# Nanobody variants against the toxin RelE

The target is the addiction module toxin RelE from Chlorobiaceae.

Target sequence: MSQKHEAWQIDVALANQAAFRHFKKRHEREYISCFNNLNKIKRLLEEGKKLSELHYHPSFFRHETDGIFRIGQSGVSGAKESRLYIYPDNQHRIIYILEIGTKETQQADIAAAQKAIQQIFLR

Starting nanobody, numbered sequentially along the chain: QLQLVESGGGLVQAGGSMRLSCAASGSIDDYLMGWHRQAPGKQRELVAAITRRTTYYDDSVKGRFTISRDNTKNTVYLQMNSLKVEDTAVYYCARDDDFRIFDAFYWGQGTQVTVSS

Modelled complex:
């Protein structure tokens, strides 16, 4: 199976910037870890992996609903369980950043992410 | 406009050590600063990051690399020990803003690190 390098783009236009700044201030190590894990997922997609094949960190990468996936942190001892919500659009090779939060806020975060992806279809 | 200048790269034998420096023309105090690397044919990847309160390391370098900062000199360092051939890459210093850990607003020019067996 040959390696396939198709560029993917990260798009932040749909992200709630205030929520991300707030989370970064309060959860710096989790923030860095989640985005580093996102970059690892991005690289796997660029190598031609399918979303169903991304079991590299199964506790940290999983489907939620409506094509929205979550990414957690790794290697951060004693950290709160964090969730970075993304929408990977395979057709256009874009990863949309949607929302970030903790396990305790996940219900609201998923609802906000669902609302955000409606903008993708109106573009 | 912020300038970031990396230095300290070169050729080193496997198992050796090297220290990279990143001099900033402005303040780094309240920013996430990072060292990234790009090996031939690969995408740029985060190696280590530092804020006022914490550090972060990619698993591939944990225990071997140490990121540090001197805010009075607006300088970030990467101490690299126990170097492996796999560490061969161009190393970039970055100052990151809010959402842009992967697309930092300010990058240095890069410094080549080559680890020979």

Every structure and binding effect described here is a computational prediction rather than a measurement.

## CDR2 and the helix around the target's Asn36

The binder's Tyr56 lies against the target's Ile32, Ser33 and Asn36 and hydrogen-bonds to that asparagine, while Thr55 and Asp98 graze the target's Arg29 and Lys24. Is it a good idea to put lysine in place of Tyr56, serine in place of Thr55 and tyrosine in place of Asp98?

No, predicted binding drops, and the starting design remains the parent sequence. The mutant cannot be placed reliably, but losing the ring that covered the helix is a plausible cause.

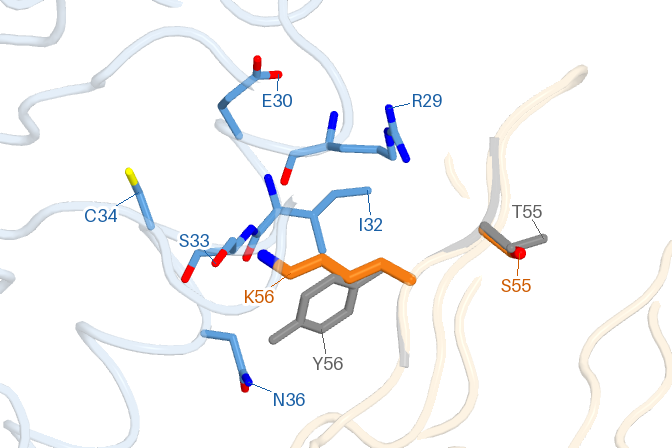
Lysine in place of Tyr56 and serine in place of Thr55 are overlaid on the parent's pose, with old side chains gray, new ones orange and target residues, including Ile32 and Asn36, blue. Here and below, any dashes link polar atoms that lie close in one sampled model; a bond that most other predictions lack is treated as absent in the text.

The binder's Thr51 hydrogen-bonds to the target's Glu28, and Asp58 bonds to the target's Asn36 and forms a salt bridge with its Lys40. With lysine in place of Thr51 and threonine in place of Asp58, does the binder attach better?

No, it is predicted to attach less well, so the parent sequence stays. The pose is uncertain, though threonine cannot supply the charge that paired with Lys40.

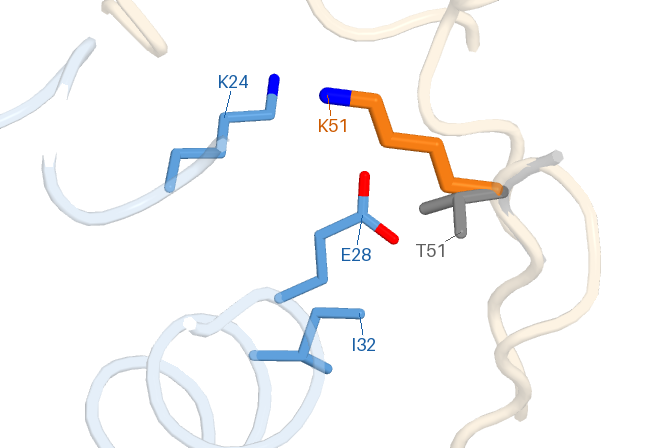
Lysine in place of Thr51 is overlaid on the parent's pose near the target's Lys24, Glu28 and Ile32.

## CDR3 and its neighbouring loops

In CDR3, Ile101 and Phe102 both rest on the target's Phe35. Suppose phenylalanine were introduced in place of Ile101 and glycine in place of Phe102: what would happen to binding?

It is predicted to improve, and this mutant becomes the parent sequence. Phe101 reaches a hydrophobic patch formed by the target's Val12, Phe20, Phe35 and Ile97, while Gly102 brushes the target's Asn39. The ring probably fills the patch better, and glycine may give it room, but their contributions cannot be separated.

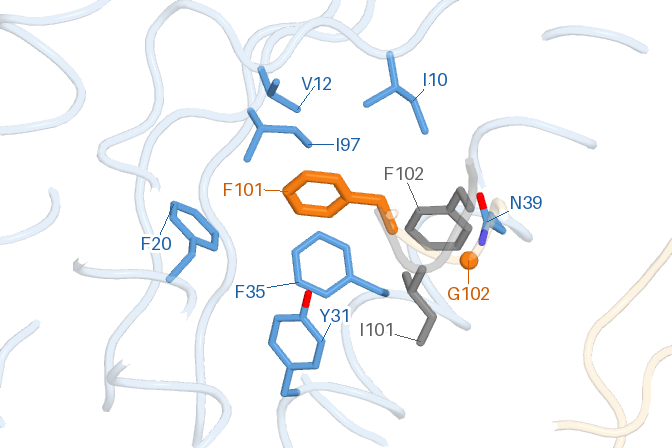
Phenylalanine in place of Ile101 and glycine in place of Phe102 appear with the target's Val12, Phe20, Phe35, Asn39 and Ile97.

The binder's Arg52 has no lasting contact, Thr54 hydrogen-bonds to the target's Arg29, and Asp98 skims the target's Arg21 and Lys24. Taken together, are glutamate in place of Arg52, alanine in place of Thr54 and glutamate in place of Asp98 enhancing, neutral or detrimental?

They are detrimental to predicted affinity, and none is kept. No dependable structure emerges, but alanine lacks threonine's hydroxyl, which may cost the bond to Arg29.

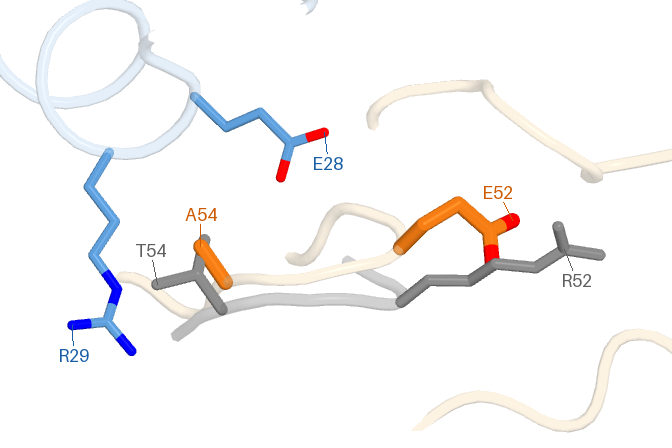
Alanine in place of Thr54 and glutamate in place of Arg52 appear with the target's Glu28 and Arg29.

Phe105 in CDR3 makes no consistent contact with the target. Is aspartate in place of Phe105 a good or a bad idea?

A very good one: predicted affinity rises sharply, and Asp105 joins the parent sequence. It has no stable target contact either, and the binder's Phe99 loses touch with the target's Gln17, so the contacts do not explain the gain. An effect on loop shape is possible.

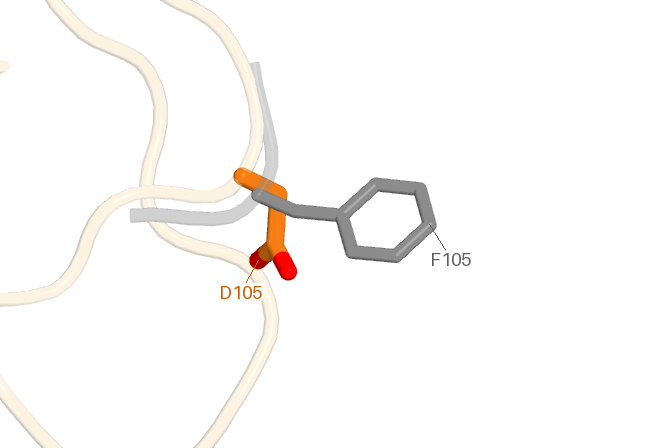
Aspartate in place of Phe105 is shown, with no target residue near enough to draw.

Leu32 in CDR1 touches the target's Ile32. Phe99 now lies against the target's Lys24 and Tyr31, and Phe101 against its Ile32 and Phe35. Does the binder attach better with methionine in place of Leu32, histidine in place of Phe99 and arginine in place of Phe101?

No, it is predicted to attach far less well, and the parent sequence stands. The mutant's placement is unresolved. Burying arginine's charge in a hydrophobic patch is a likely problem, though the other replacements may contribute.

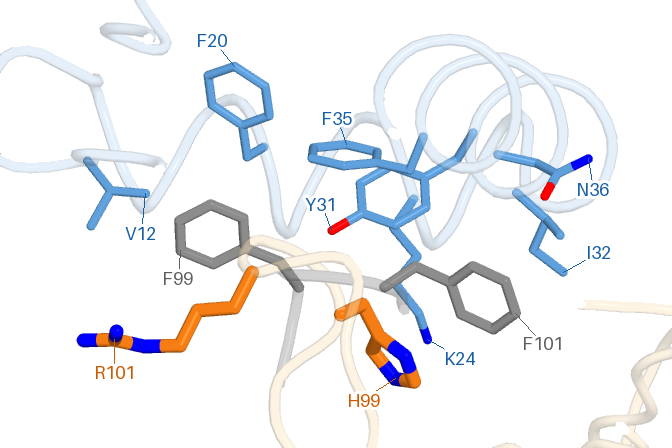
Histidine in place of Phe99 and arginine in place of Phe101 appear with the target's Phe20, Lys24, Tyr31 and Phe35.

## CDR1

The binder's Asp29 has no regular partner on the target. What would happen to binding with serine in place of Asp29?

Little change is predicted, and the parent sequence keeps aspartate. Serine finds no partner either, which suggests that this position contributes little to the interface.

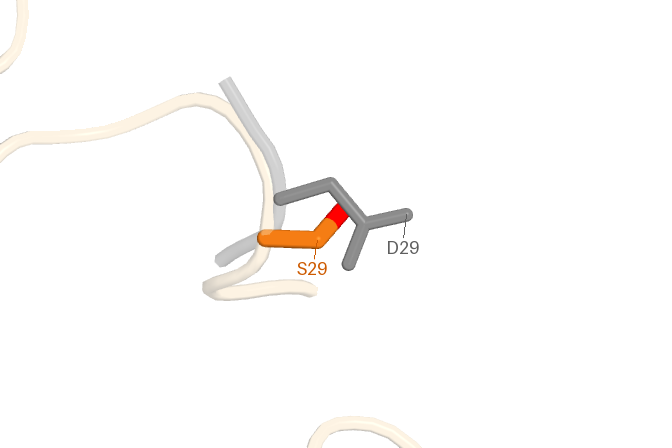
Serine in place of Asp29 is shown, with no target residue close enough to include.

The binder's Leu32 sits against the target's Ile32. Is aspartate in place of Leu32 enhancing, neutral or detrimental?

It is neutral for predicted affinity and is not carried forward. Asp32 forms a salt bridge with the target's Lys24 but lies near the like charge of its Glu28. Meanwhile, the binder's Phe99 trades packing on the target's Tyr31 for Gln17. The gains and losses may simply cancel.

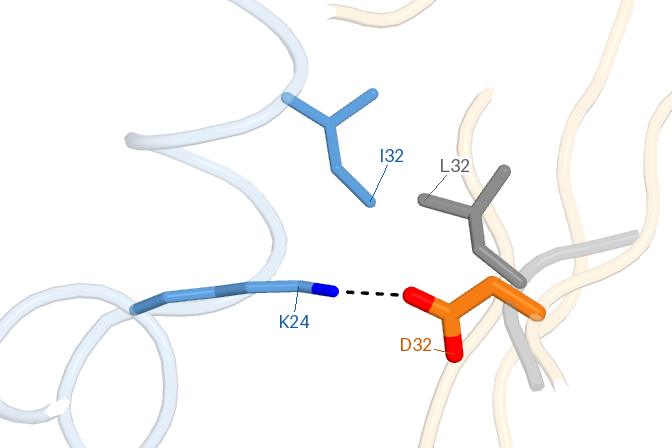
Aspartate in place of Leu32 appears with the target's Lys24 and Ile32.

## CDR2 and CDR3 along the target's helices

The binder's Asp98 and Phe99 make backbone hydrogen bonds with the target's Lys24 and Tyr31, respectively, and Phe101 covers the target's Ile32 and Phe35. Is it a good idea to put leucine in place of Asp98, proline in place of Phe99 and asparagine in place of Phe101?

No, predicted binding falls steeply, leaving the parent sequence unchanged. Without a trustworthy pose the cause is conjecture: proline may distort the loop, and small, polar asparagine seems poorly suited to a hydrophobic surface.

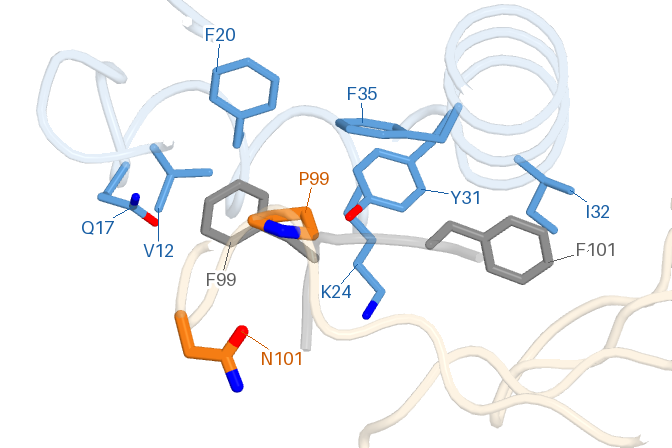
Proline in place of Phe99 and asparagine in place of Phe101 appear with the target's Phe20, Tyr31, Ile32 and Phe35.

In CDR2, Thr54 leans on the target's Arg29, and Asp58 holds the target's Asn36 and Lys40. Does the binder attach better with glutamine in place of Thr54 and tyrosine in place of Asp58?

No, modelled binding is much weaker, and both replacements are dropped. The mutant has no reliable pose, but tyrosine removes the charge facing Lys40 and may crowd that site.

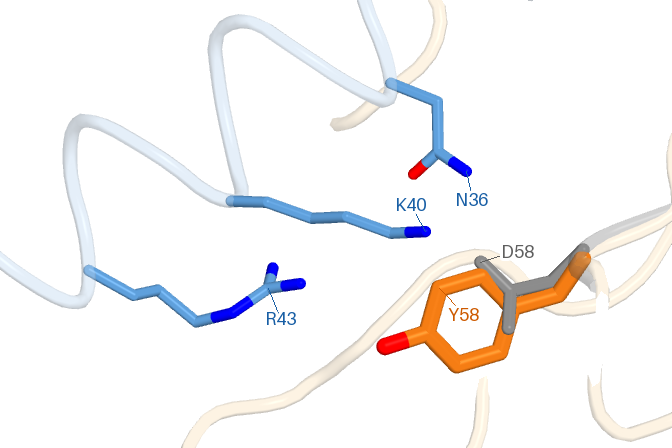
Tyrosine in place of Asp58 is overlaid on the parent's pose beside the target's Asn36, Lys40 and Arg43.

The binder's Phe99 contacts the target's Lys24 and Tyr31, and Phe101 the target's Ile32 and Phe35. Suppose tyrosine were put in place of Phe99 and tryptophan in place of Phe101: how would binding respond?

It is expected to weaken greatly, so the parent sequence keeps both phenylalanines. The new contacts are uncertain. Aromatic character alone is apparently insufficient, and the added bulk or polarity may fit poorly at either position.

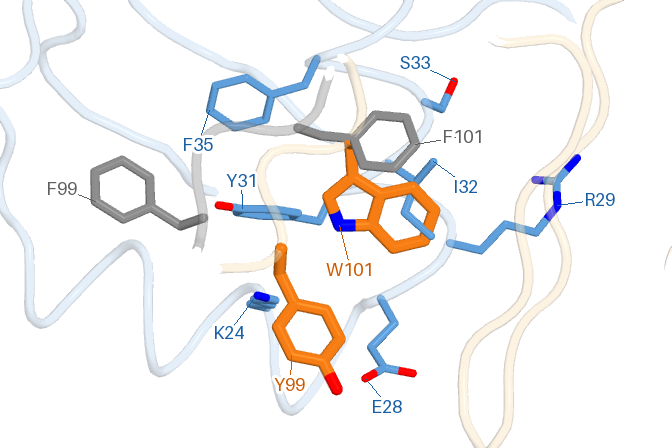
Tyrosine in place of Phe99 and tryptophan in place of Phe101 are overlaid on the parent's pose near the target's Lys24, Tyr31, Ile32 and Phe35.

The binder's Asp58 makes a hydrogen bond to the target's Asn36 and a salt bridge to its Lys40. Is glutamate in place of Asp58 enhancing, neutral or detrimental?

It is detrimental to computed affinity, and aspartate stays. Glutamate keeps both interactions, so the contacts alone do not account for the loss. Its longer side chain may have to adopt a less comfortable shape to reach the same partners.

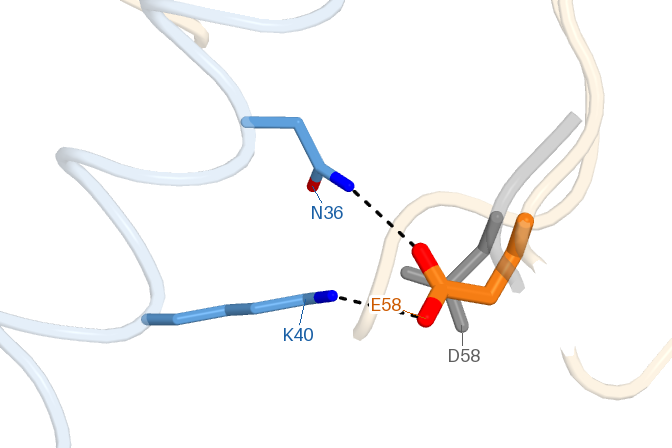
Glutamate in place of Asp58 appears with the target's Asn36 and Lys40.

The binder's Tyr31 and Ala104 have no persistent target contacts, while Asp98 makes a backbone hydrogen bond with the target's Lys24. Is it a good or a bad idea to put aspartate in place of Tyr31, glutamate in place of Asp98 and proline in place of Ala104?

Neither, really: predicted binding holds steady, and the parent sequence is retained. Asp31 and Pro104 find no stable partners, and Glu98 only grazes the target's Arg21 and Lys24. Phe99 shifts its packing from the target's Tyr31 to Arg21, and Phe101 gains the target's Ala15 and Phe20. The loop seems to settle into a comparable fit.

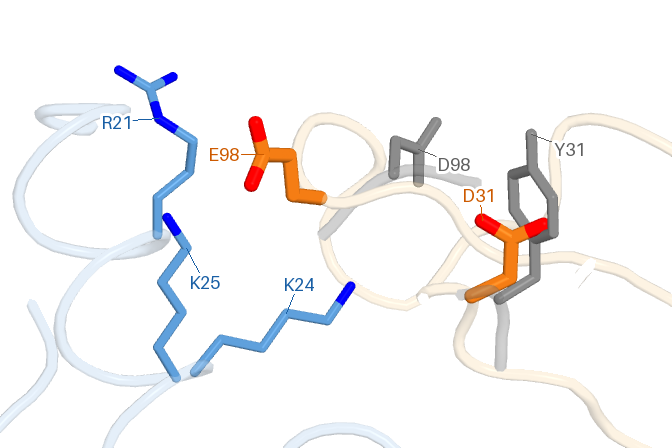
Glutamate in place of Asp98 and aspartate in place of the binder's Tyr31 appear with the target's Arg21, Lys24 and Lys25.

The binder's Thr51 hydrogen-bonds to the target's Glu28, and Thr54 rests on the target's Arg29. With lysine in place of Thr51 and aspartate in place of Thr54, does the binder attach better?

No, it is predicted to attach far less well, and neither replacement is kept. The charges look complementary, yet no convincing pose results. Lysine may be too long for position 51, although both mutants carrying it also have another change.

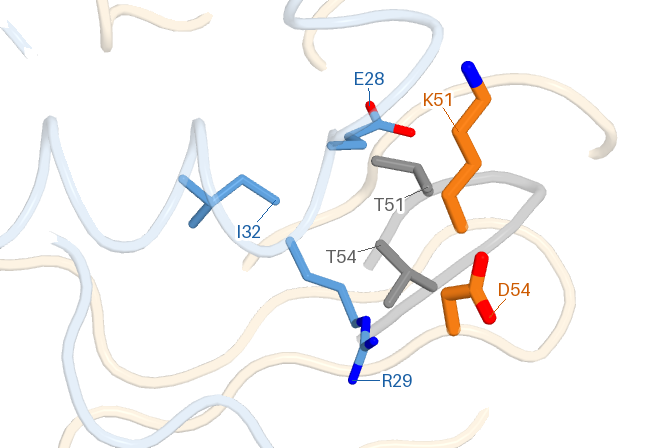
Lysine in place of Thr51 and aspartate in place of Thr54 appear with the target's Glu28, Arg29 and Ile32.

The binder's Ala49 brushes the target's Ile32, Arg53 forms a salt bridge with the target's Glu28, and Phe99 lies on the target's Lys24 and Tyr31. What would happen with glycine in place of Ala49, lysine in place of Arg53 and leucine in place of Phe99?

Binding is predicted to improve, and all three enter the parent sequence. Gly49 has no lasting contact, while Lys53 lies along the target's Glu28 and hydrogen-bonds to the backbone of its Lys25. Leu99 nestles against the target's Gln17, Phe20 and Tyr31, and Phe101 regains Phe20. The binder's Asp96 and Asp98 gain salt bridges to the target's Lys24 and Arg21, respectively. The smaller leucine may let CDR3 seat better, but the credit belongs to the set.

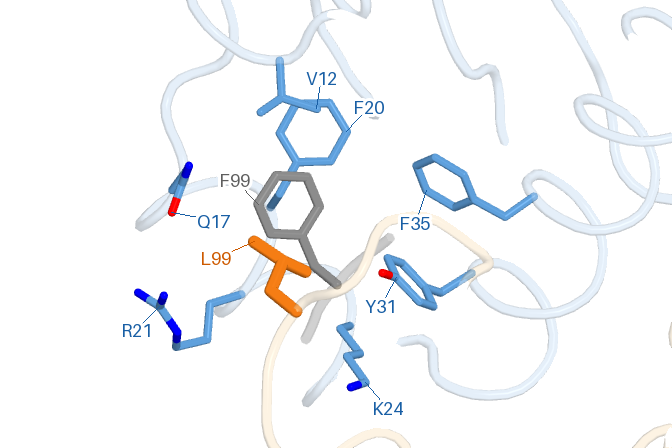
Leucine in place of Phe99 appears with the target's Gln17, Phe20, Arg21, Lys24 and Tyr31.

The binder's Gly49 lacks a regular partner, while Phe101 meets the target's Val12, Phe20, Phe35 and Ile97. Together, are alanine in place of Gly49 and isoleucine in place of Phe101 enhancing, neutral or detrimental?

They are strongly detrimental to predicted affinity, so the parent sequence stands. Ala49 touches the target's Ile32, and Ile101 stays on the patch, reaching the target's Gln17 but no longer its Ile97. Asp98 loses its bonds to the target's Arg21 and Lys24, and Leu99 leaves Gln17. The ring may help position the whole loop, though alanine could share the blame.

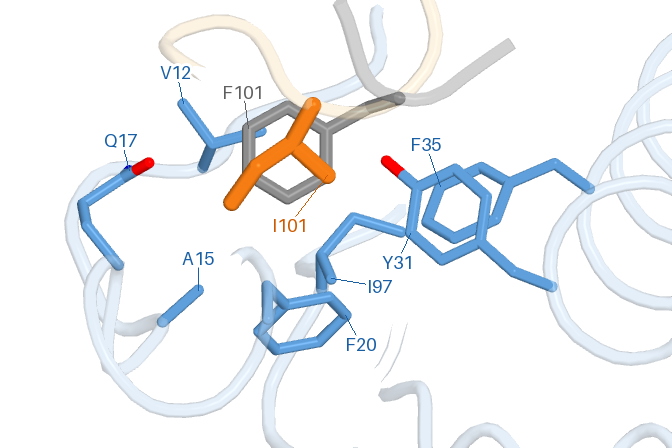
Isoleucine in place of Phe101 appears with the target's Val12, Gln17, Phe20, Phe35 and Ile97.

The binder's Lys53 contacts the target's Lys25 and Glu28, and Leu99 the target's Gln17, Phe20 and Tyr31. Is it a good idea to put arginine in place of Lys53 and phenylalanine in place of Leu99?

No, predicted binding drops sharply, and the mutant is set aside. Arg53 restores the salt bridge to Glu28, but Phe99 rests only on Tyr31. The salt bridges from the binder's Asp96 and Asp98 disappear, as does Phe101's contact with the target's Phe20. Since Gly49 remains, the earlier gain probably depends on Lys53, Leu99 or both.

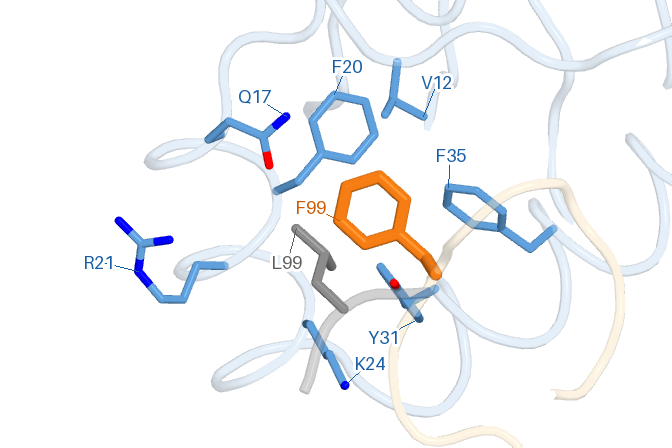
Phenylalanine in place of Leu99 appears with the target's Gln17, Phe20, Arg21, Lys24 and Tyr31.

## The whole interface

The best design carries Gly49, Lys53, Leu99, Phe101, Gly102 and Asp105, and is predicted to bind far better than the starting nanobody.

Its sequence is: QLQLVESGGGLVQAGGSMRLSCAASGSIDDYLMGWHRQAPGKQRELVAGITRKTTYYDDSVKGRFTISRDNTKNTVYLQMNSLKVEDTAVYYCARDDDLRFGDADYWGQGTQVTVSS

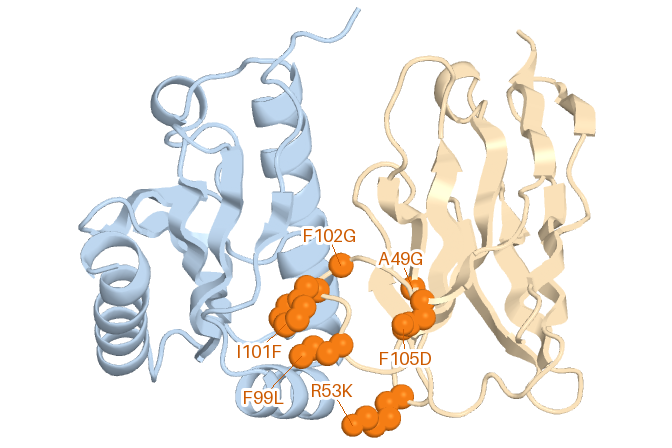
The final complex shows the target in pale blue and the binder in pale orange, with side chains that differ from the start as orange spheres.

In CDR3, the predictions favor hydrophobic side chains of the right size: Phe101 on the target's Val12, Phe20, Phe35 and Ile97, flanked by Leu99 and a small Gly102. Beside them, the acidic Asp96 and Asp98 pair with the target's Lys24 and Arg21. Aspartate is strongly preferred to phenylalanine at binder position 105, for reasons the contacts leave open.

In CDR2, they favor Thr51, Lys53 and Thr54 against the target's Glu28 and Arg29, the Tyr56 ring over the target's Ile32 and Asn36, and the short acid Asp58 at the target's Asn36 and Lys40. Framework residues Gln43 and Leu46 extend the interface but are untested, while binder positions 29, 31 and 32 tolerate the replacements tried.

The predictions argue against lengthening Asp58, even to glutamate. Less conclusively, because the replacements come in combinations, they also disfavor lysine at binder position 51 or 56, giving up Thr54, and polar, charged or oversized side chains across positions 99 and 101.